Shaping a nanobody against a DUF4878 domain

How can a few protein loops cover oily side chains while also accommodating the charged and polar groups beside them? That is the problem at this site on a DUF4878 domain-containing protein from an Actinomycetes bacterium, where helices, strands and loops mix nonpolar residues with arginines, glutamines and threonines. The structures here are computer models, and every effect on binding is an estimate that no experiment has checked.

Target: MRRLTAILATVTVALSGCGRSAEDEVASTMHGYLDAFVSGDGAKACSLMASATRRAFVARIRSTMGTSDCGIALDRIHNQAGPRVLAALRKVKVTDVKIQGDHATAVLATAARSTFTDLQKEHGHWRIAAAPGAQ

Starting nanobody: QVQLVETGGGSVQAGDSLTLSCAASERLSSLIALGWYRQVPGKEREPVAALFGNDSNANYADSVEGRFTISRDNAKNTMYLRMSSLKPEDTAVYYCAAIRFEDFLFLKDYWGQGTQVTVSS

Modelled complex:
Amino acid sequence: MRRLTAILATVTVALSGCGRSAEDEVASTMHGYLDAFVSGDGAKACSLMASATRRAFVARIRSTMGTSDCGIALDRIHNQAGPRVLAALRKVKVTDVKIQGDHATAVLATAARSTFTDLQKEHGHWRIAAAPGAQ
Amino acid sequence: QVQLVETGGGSVQAGDSLTLSCAASERLSSLIALGWYRQVPGKEREPVAALFGNDSNANYADSVEGRFTISRDNAKNTMYLRMSSLKPEDTAVYYCAAIRFEDFLFLKDYWGQGTQVTVSS
């Protein structure tokens, strides 16, 4: 009869954590990445990249920008983007989230176009797997 | 969709100069990065020179610094690579490449078809 007492205590505590679907977590990660870039927080945007994706991005931008710092690179790109581009990025919608295990895909859509993007789960957290220059 | 077209390749002697052109199908101010890459058969494509943003910030590979100059003409929507003091080791197919501001976070890169440069000793 040890489980009856533990179940009642566990149920009370566990109810505080309910209310979000896995698809909502994926979409929230993607919006967090876009919002971090748009707000000029390159370091936060970089922290939302998967490790392999971040390494590939750094390798790509080193030859172009003369830096190996992911956050500095994104900050420099943000500073060059201008208000029209930043406004367009604020309007991106995340749709058609599909999850299979630790991998997800989503559609990033604007008024003019849409594209697929990938996420993967690392250490219990969703991360951007298709960042600039990752291909 | 950005289209990029390289011109100006050819065969020259060591010590000669050559200027490559890359015409873009849209305004260069809509592009966050512009660059030249080169490829020798059997090797990976390597960076040569790049421009970042709308100012004149240029980056060069060590092997070409001091000999090559990247530049842009926004009125003509054209990027250039002026190559001087050419060496046989500069023999390659040269590609121009660009990244649009609007496509940056969507991982969209644009490439030209390439132009051959051959440097004879």
């Amino acid at each position: 009869m040890r489980r009856l007492t533990a179940i009642l205590a566990t149920v009370t505590v566990a109810l505080s954590g309910c209310g979000r679907s896995a698809e909502d977590e994926v979409a929230s990660t993607m919006h967090g990445y876009l919002d971090a870039f748009v707000s000029g927080d390159g370091a936060k945007a970089c922290s939302l990249m998967a490790s392999a994706t971040r390494r590939a991005f750094v390798a790509r931008i080193r030859s172009t920008m003369g830096t190996s710092d992911c956050g500095i690179a994104l900050d420099r790109i943000h500073n060059q983007a201008g208000p029209r581009v930043l406004a367009a990025l604020r309007k991106v919608k995340v749709t058609d989230v599909k999850i299979q295990g630790d991998h997800a895909t989503a559609v990033l859509a604007t008024a003019a176009r849409s594209t697929f993007t990938d996420l993967q789960k690392e250490h219990g957290h969703w991360r951007i797997a298709a960042a600039p220059g990752a291909q | 969709q950005v289209q990029l077209v390289e011109t100006g390749g050819g065969s020259v002697q060591a010590g000669d100069s050559l200027t490559l052109s890359c015409a873009a199908s849209e305004r260069l101010s809509s592009l966050i990065a512009l660059g030249w890459y080169r490829q020798v058969p059997g090797k990976e494509r390597e960076p040569v020179a790049a421009l970042f943003g709308n100012d004149s910030n240029a980056n060069y590979a060590d092997s070409v610094e001091g000999r090559f100059t990247i530049s842009r003409d926004n009125a003509k929507n054209t990027m250039y690579l002026r190559m001087s003091s050419l060496k046989p080791e500069d023999t390659a197919v040269y590609y121009c490449a660009a990244i649009r501001f609007e496509d940056f976070l969507f991982l969209k890169d644009y490439w030209g078809q390439g132009t051959q440069v051959t440097v004879s000793s």

Numbering runs sequentially along each chain, without an antibody numbering scheme. Each round edits the best binder so far, called the template, and is compared with it. An edited design that scores above the template replaces it; otherwise its edits are dropped.

Round 1. What do L105G and D109E, both in the binder's CDR3 loop, do to the starting design?

Result: The pair scores above the template and is kept. L105 lies against target Y33, F37 and L89, whereas glycine only grazes L89, P132 and G133. The D109 salt bridge to target R60 gives way to a faint contact. The pose shifts: binder F104 leaves target F37 and gains V92 and L108, and binder R100 no longer sits near the like charge of target R113. This rearrangement may explain the gain, though neither edit is tested alone.

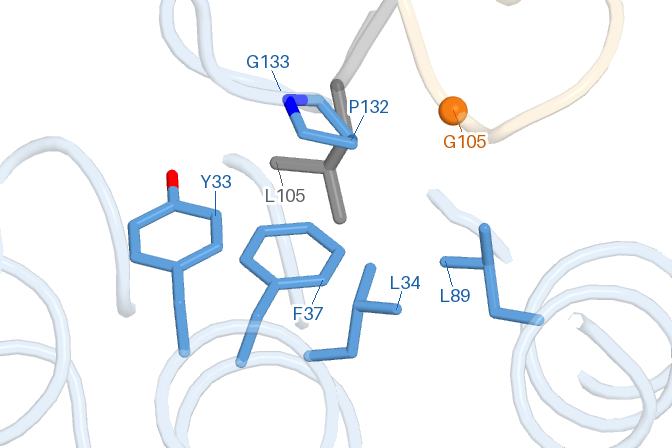
L105G near target Y33, F37 and L89, with the old side chain gray, the new one orange and target residues blue. These views use one predicted model apiece and draw its polar contacts as dashes; the discussion ignores those that don't recur across predictions.

Round 2. How does the design respond to G53E in CDR2 with F104K in CDR3?

Result: It scores far below the template, with no reliable pose. G53 only brushes target Q80, but F104 rests on target V92 and the stretches L108–T110 and R113–T115. Lysine plausibly suits this spot poorly, replacing a broad ring with a positive charge near R113, although G53E may contribute.

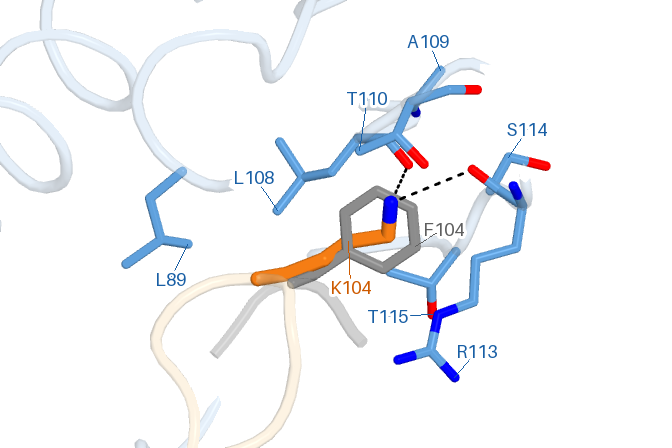
F104K with target L108, T110, R113 and T115.

Round 3. What follows from F52L in CDR2, plus F104L and G105W in CDR3?

Result: This combination scores below the template. Leucine at 52 keeps target M65 and R76 but loses I77 and Q80, and leucine at 104 retains only L108 and T110. The tryptophan reaches target M30, Y33, L108 and T117. Its new contacts apparently fail to make up for the two lost rings.

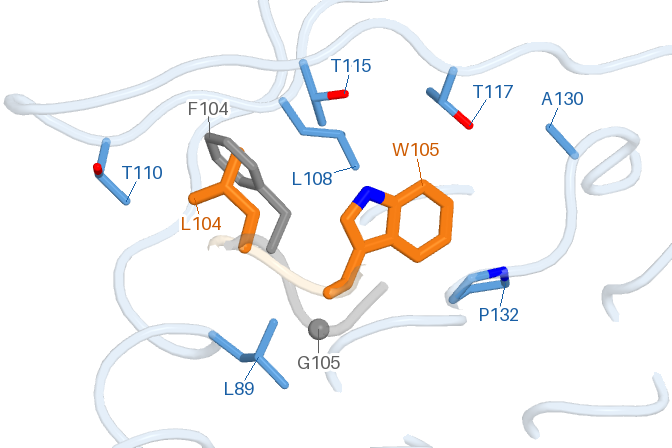
F104L and G105W among target L89, L108, T110 and T117.

Round 4. Where do N59D in CDR2 and F106S in CDR3 leave the design?

Result: Far below the template, and the model cannot place it with confidence. N59 hydrogen-bonds to the backbone of target T64, while F106 covers target L108, T115, A131, P132 and Q135. Aspartate lacks asparagine's donor group and serine offers little nonpolar surface, so either edit could be responsible.

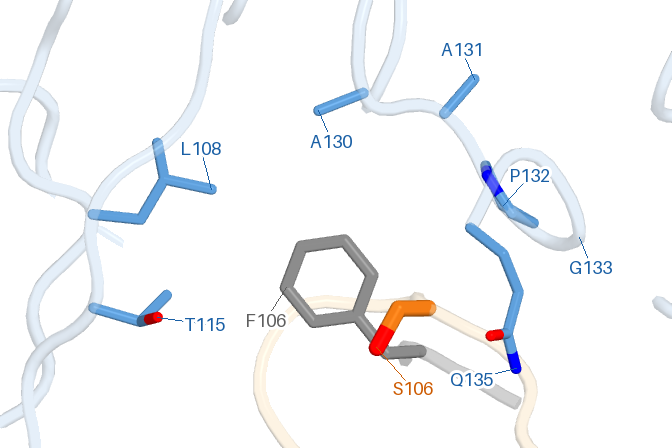
F106S with target L108, T115, A131 and P132.

Round 5. What happens when CDR3 takes F104Q, F106G and L107Y?

Result: The variant scores far below the template and has no dependable pose. L107 contacts only target G133, whereas F104 and F106 together cover much of the strand surface around target L108 and T115. Losing both rings is a likely cause, though the tyrosine's effect cannot be separated.

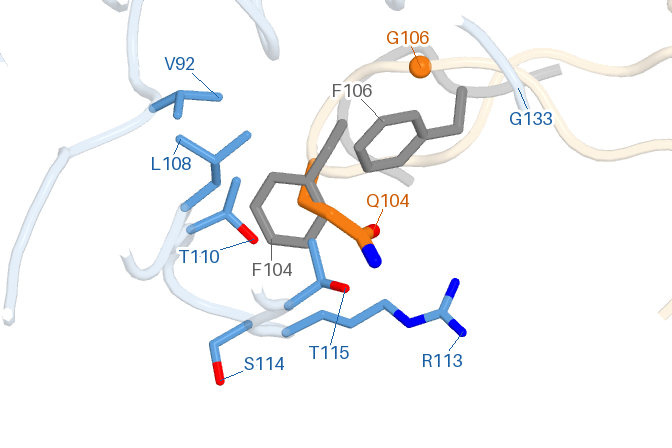
F104Q and F106G beside target V92, L108, R113 and T115.

Round 6. How do G53L in CDR2 and G105L in CDR3 fare?

Result: Together they score far below the template. Leucine at 53 finds no stable partner where glycine skimmed target Q80, and neighboring binder F52 loses target I77. Leucine at 105 lies against target Y33, L34, F37 and L89, so added nonpolar contact does not guarantee a better design. Either glycine may allow a loop shape that leucine disturbs.

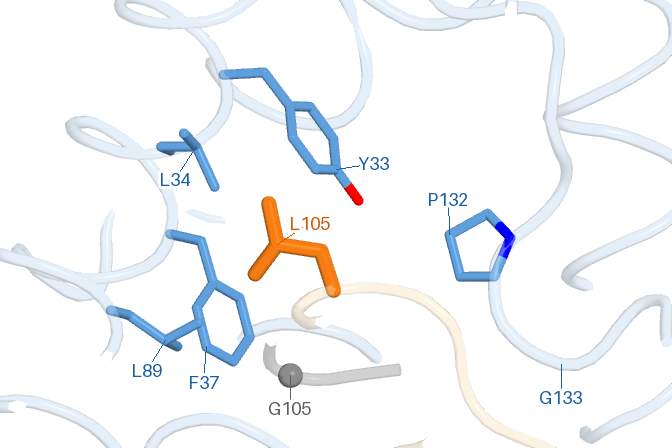
G105L facing target Y33, L34, F37 and L89.

Round 7. What is the effect of A50L in CDR2 with F106V in CDR3?

Result: The design scores about level with the template, which stays. Leucine at 50 adds target S63 to alanine's contact with T64. Valine gives up the F106 contacts and merely grazes target G133. Elsewhere, binder D55 gains a salt bridge to target R76. Gains may offset losses here, and a ring at 106 is evidently not required in every context.

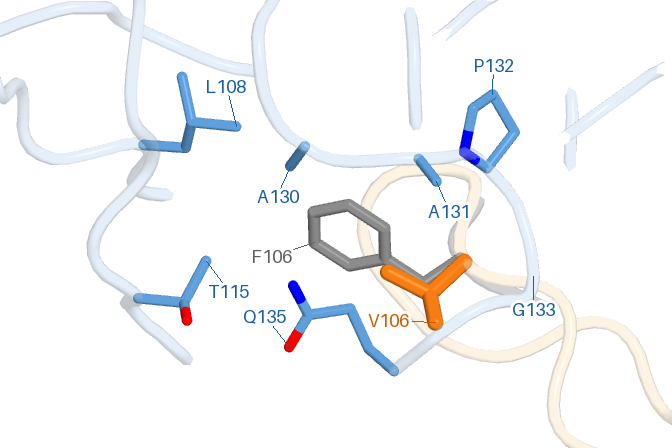
F106V near target L108, P132 and G133.

Round 8. What comes of I32W in CDR1 and D103Q in CDR3?

Result: The pair scores far below the template, leaving the pose uncertain. I32 sits against target I77 and Q80, and D103 forms a salt bridge with target R113. Tryptophan may crowd the helix, and glutamine removes the charge, but this round cannot distinguish the two effects.

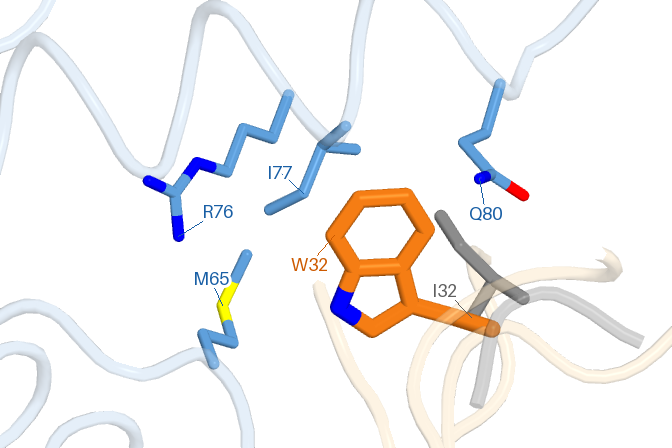
I32W with target M65, R76, I77 and Q80.

Round 9. How does F52I, alone in CDR2, compare?

Result: It scores far below the template. Phenylalanine spans target M65, R76, I77 and Q80, while isoleucine reaches just T64 and M65. Binder A50 and N59 also lose their hold on target T64. Like leucine earlier, this branched side chain seems unable to span the helices as a flat ring does.

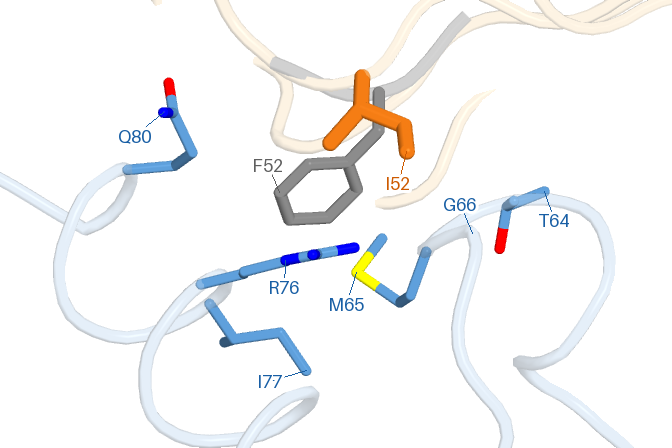
F52I among target T64, M65, R76, I77 and Q80.

Round 10. What does F101D do in CDR3?

Result: This edit scores far below the template, and no trustworthy pose emerges. F101 nestles against target F37, I77, A81 and V85, all nonpolar. Aspartate would probably have to shed water there without finding a partner for its charge.

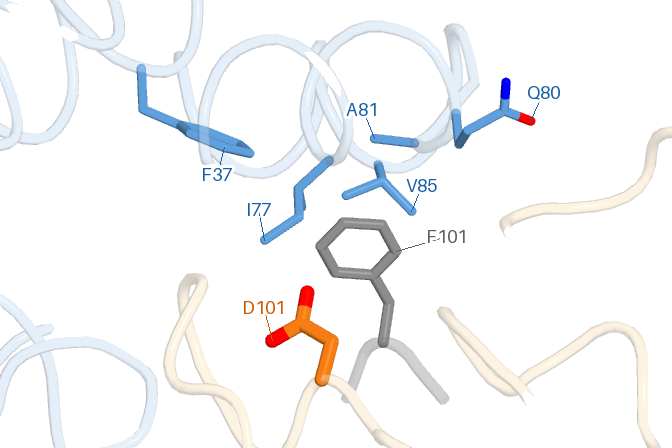
F101D facing target F37, I77, A81 and V85.

Round 11. What about F52Y in CDR2?

Result: Tyrosine scores about the same as the template and is not adopted. It stays on target M65 and R76 and adds a hydrogen bond to R76, while losing I77 and Q80. Either ring appears to serve, with the new bond perhaps balancing the lost packing.

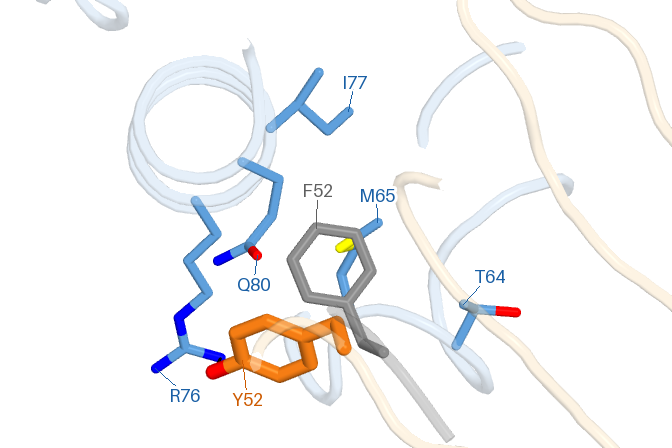
F52Y beside target M65, R76, I77 and Q80.

Round 12. How does CDR3 respond to F106P?

Result: The design scores far below the template. The F106 contacts around target L108 and P132 vanish, leaving proline a faint touch on target Y33, and binder I32 loses target Q80. Since valine is tolerated alongside A50L, proline's constraint on the backbone may add to the cost of removing the ring.

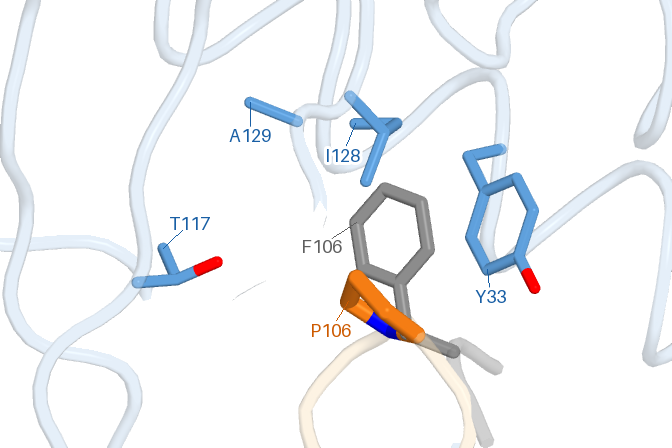
F106P with target Y33, T117, I128 and A129, the old binder laid onto the new pose.

Round 13. What changes with I32L in CDR1?

Result: Leucine scores above the template and is carried forward. It meets the same target residues as isoleucine, I77 and Q80, while binder L107 gains a backbone hydrogen bond to target R60. Moving the side chain's branch point may let the binder settle better, but the local contacts do not explain the gain.

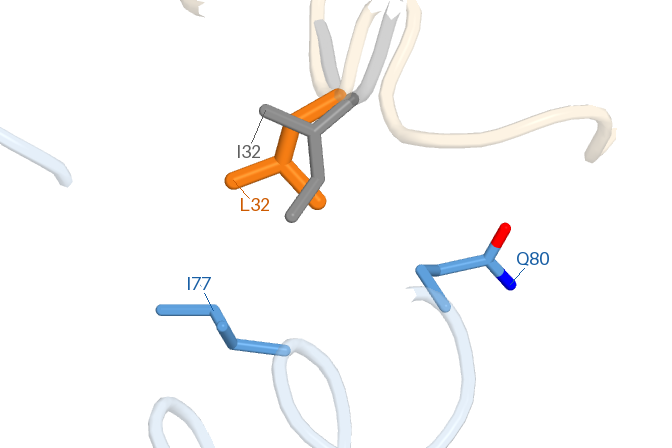
I32L against target I77 and Q80.

Round 14. How do A33H in CDR1, with G105I and K108W in CDR3, turn out?

Result: They score far below the template, without a credible pose. Beforehand, A33 lightly touches target T64, G105 grazes target L89, and binder K108 has no lasting contact. All three edits add bulk, so crowding or altered loop shape is possible, but the contacts identify no single cause.

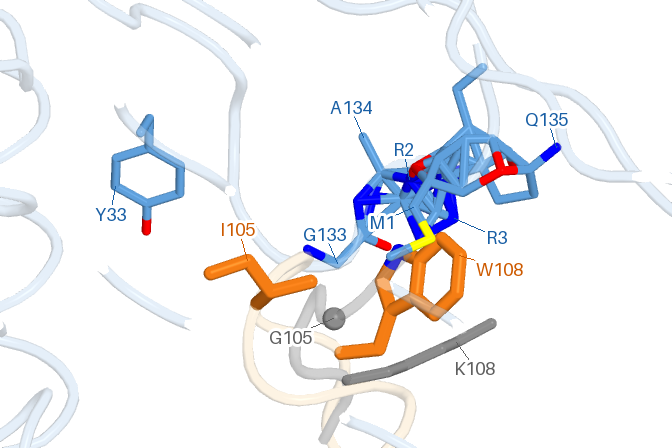
K108W and G105I with target R3, Y33, G133 and Q135, the variant laid onto the earlier design's pose.

Round 15. What is the outcome of N59S in CDR2?

Result: Serine scores below the template. Asparagine's hydrogen bond to the backbone of target T64 is replaced by slight contact with S63 and T64. Serine can donate a hydrogen bond but is probably too short here. A need for both reach and a donor would also fit the earlier aspartate variant.

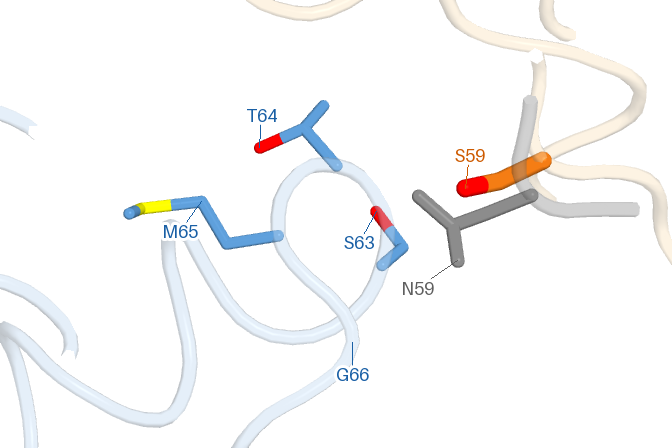
N59S near target S63, T64 and M65.

Round 16. What do the adjacent CDR3 edits F101L, E102D and D103E produce?

Result: The trio scores above the template and takes its place. F101 by now contacts only target I77 and A81, and leucine extends this to F37 and V85. D102 brushes target V85 and L89, where E102 has no steady contact, and E103 preserves the salt bridge to target R113. A closer nonpolar fit at 101 is plausible, but the credit belongs to the set.

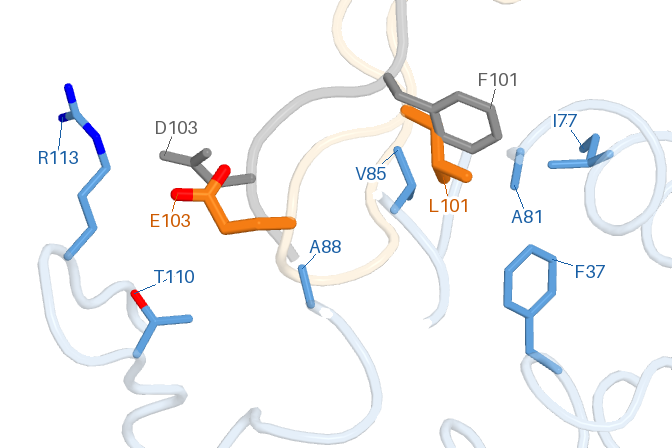
F101L and D103E with target F37, I77, V85 and R113.

Round 17. What happens with E103F and G105M in CDR3?

Result: The pair scores roughly even with the template and is set aside. Phenylalanine trades the salt bridge for packing on target R84, V85, A88 and R113. Methionine reaches target Y33, L34, F37 and L89, well beyond glycine's light contacts, while binder F106 loses target L108. New packing may compensate for these losses, so neither the charge at 103 nor glycine at 105 looks indispensable.

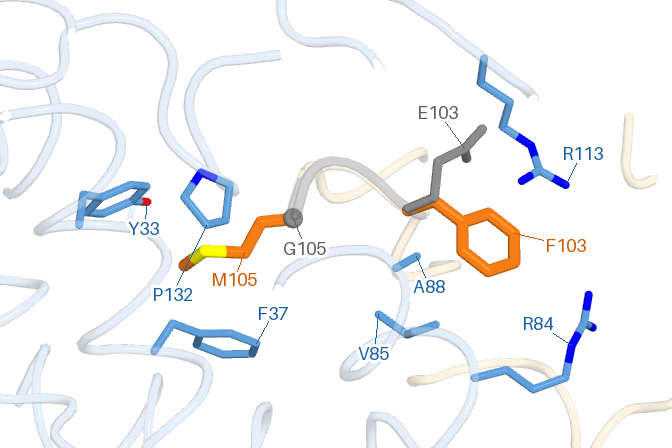
E103F and G105M among target Y33, F37, V85, A88 and R113.

Round 18. How does the design fare with F106R and K108Y in CDR3?

Result: It scores below the template. Arginine exchanges packing on target L108 and A131 for hydrogen bonds to target T115 and the F116 backbone. Tyrosine loses lysine's slight contact with target Q135, and binder L101 loses target F37. The polar bonds may not repay the lost packing, though both edits could matter.

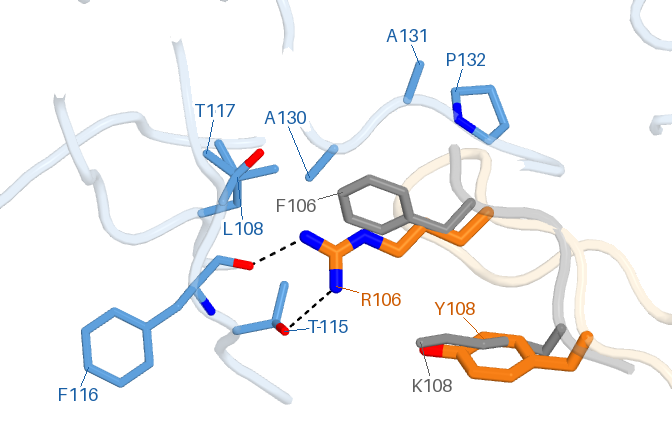
F106R and K108Y with target L108, T115, F116 and A131.

The best design overall comes from round 16 and carries I32L, F101L, E102D, D103E, L105G and D109E. It scores far above the start, with a confidently predicted interface.

Final nanobody: QVQLVETGGGSVQAGDSLTLSCAASERLSSLLALGWYRQVPGKEREPVAALFGNDSNANYADSVEGRFTISRDNAKNTMYLRMSSLKPEDTAVYYCAAIRLDEFGFLKEYWGQGTQVTVSS

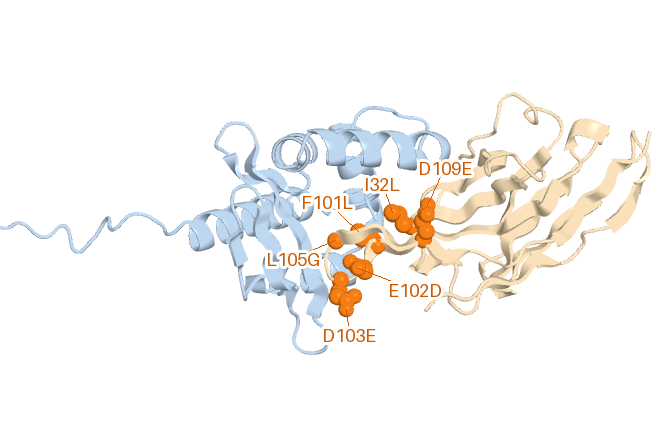
The final complex, with the target pale blue, the binder pale orange and side chains that differ from the start as orange spheres.

What does this target want from a binder? On its helices, the predictions favor leucine at binder position 32 against target I77 and Q80, an aromatic ring at 52 over target M65 and R76, and a nonpolar residue such as leucine at 101 against target F37, I77, A81 and V85. On its strands, they favor phenylalanine at binder 104, around target L108 and T115, although that position is never edited alone. Phenylalanine at 106 adds cover on target L108 and A131.

The favored polar contacts run from binder N59 to the target T64 backbone, from E103 to target R113 and from E109 to target R60, a salt bridge present again in the final model. Glycine is the best-supported choice at binder 53 and 105, though methionine at 105 is tolerated with E103F.

The predictions argue against a branched aliphatic residue at 52, aspartate at 101, proline at 106 and serine at 59. Less certainly, they disfavor polar replacements at 104 and 106, tryptophan at 32, and bulk added simply to make more contacts.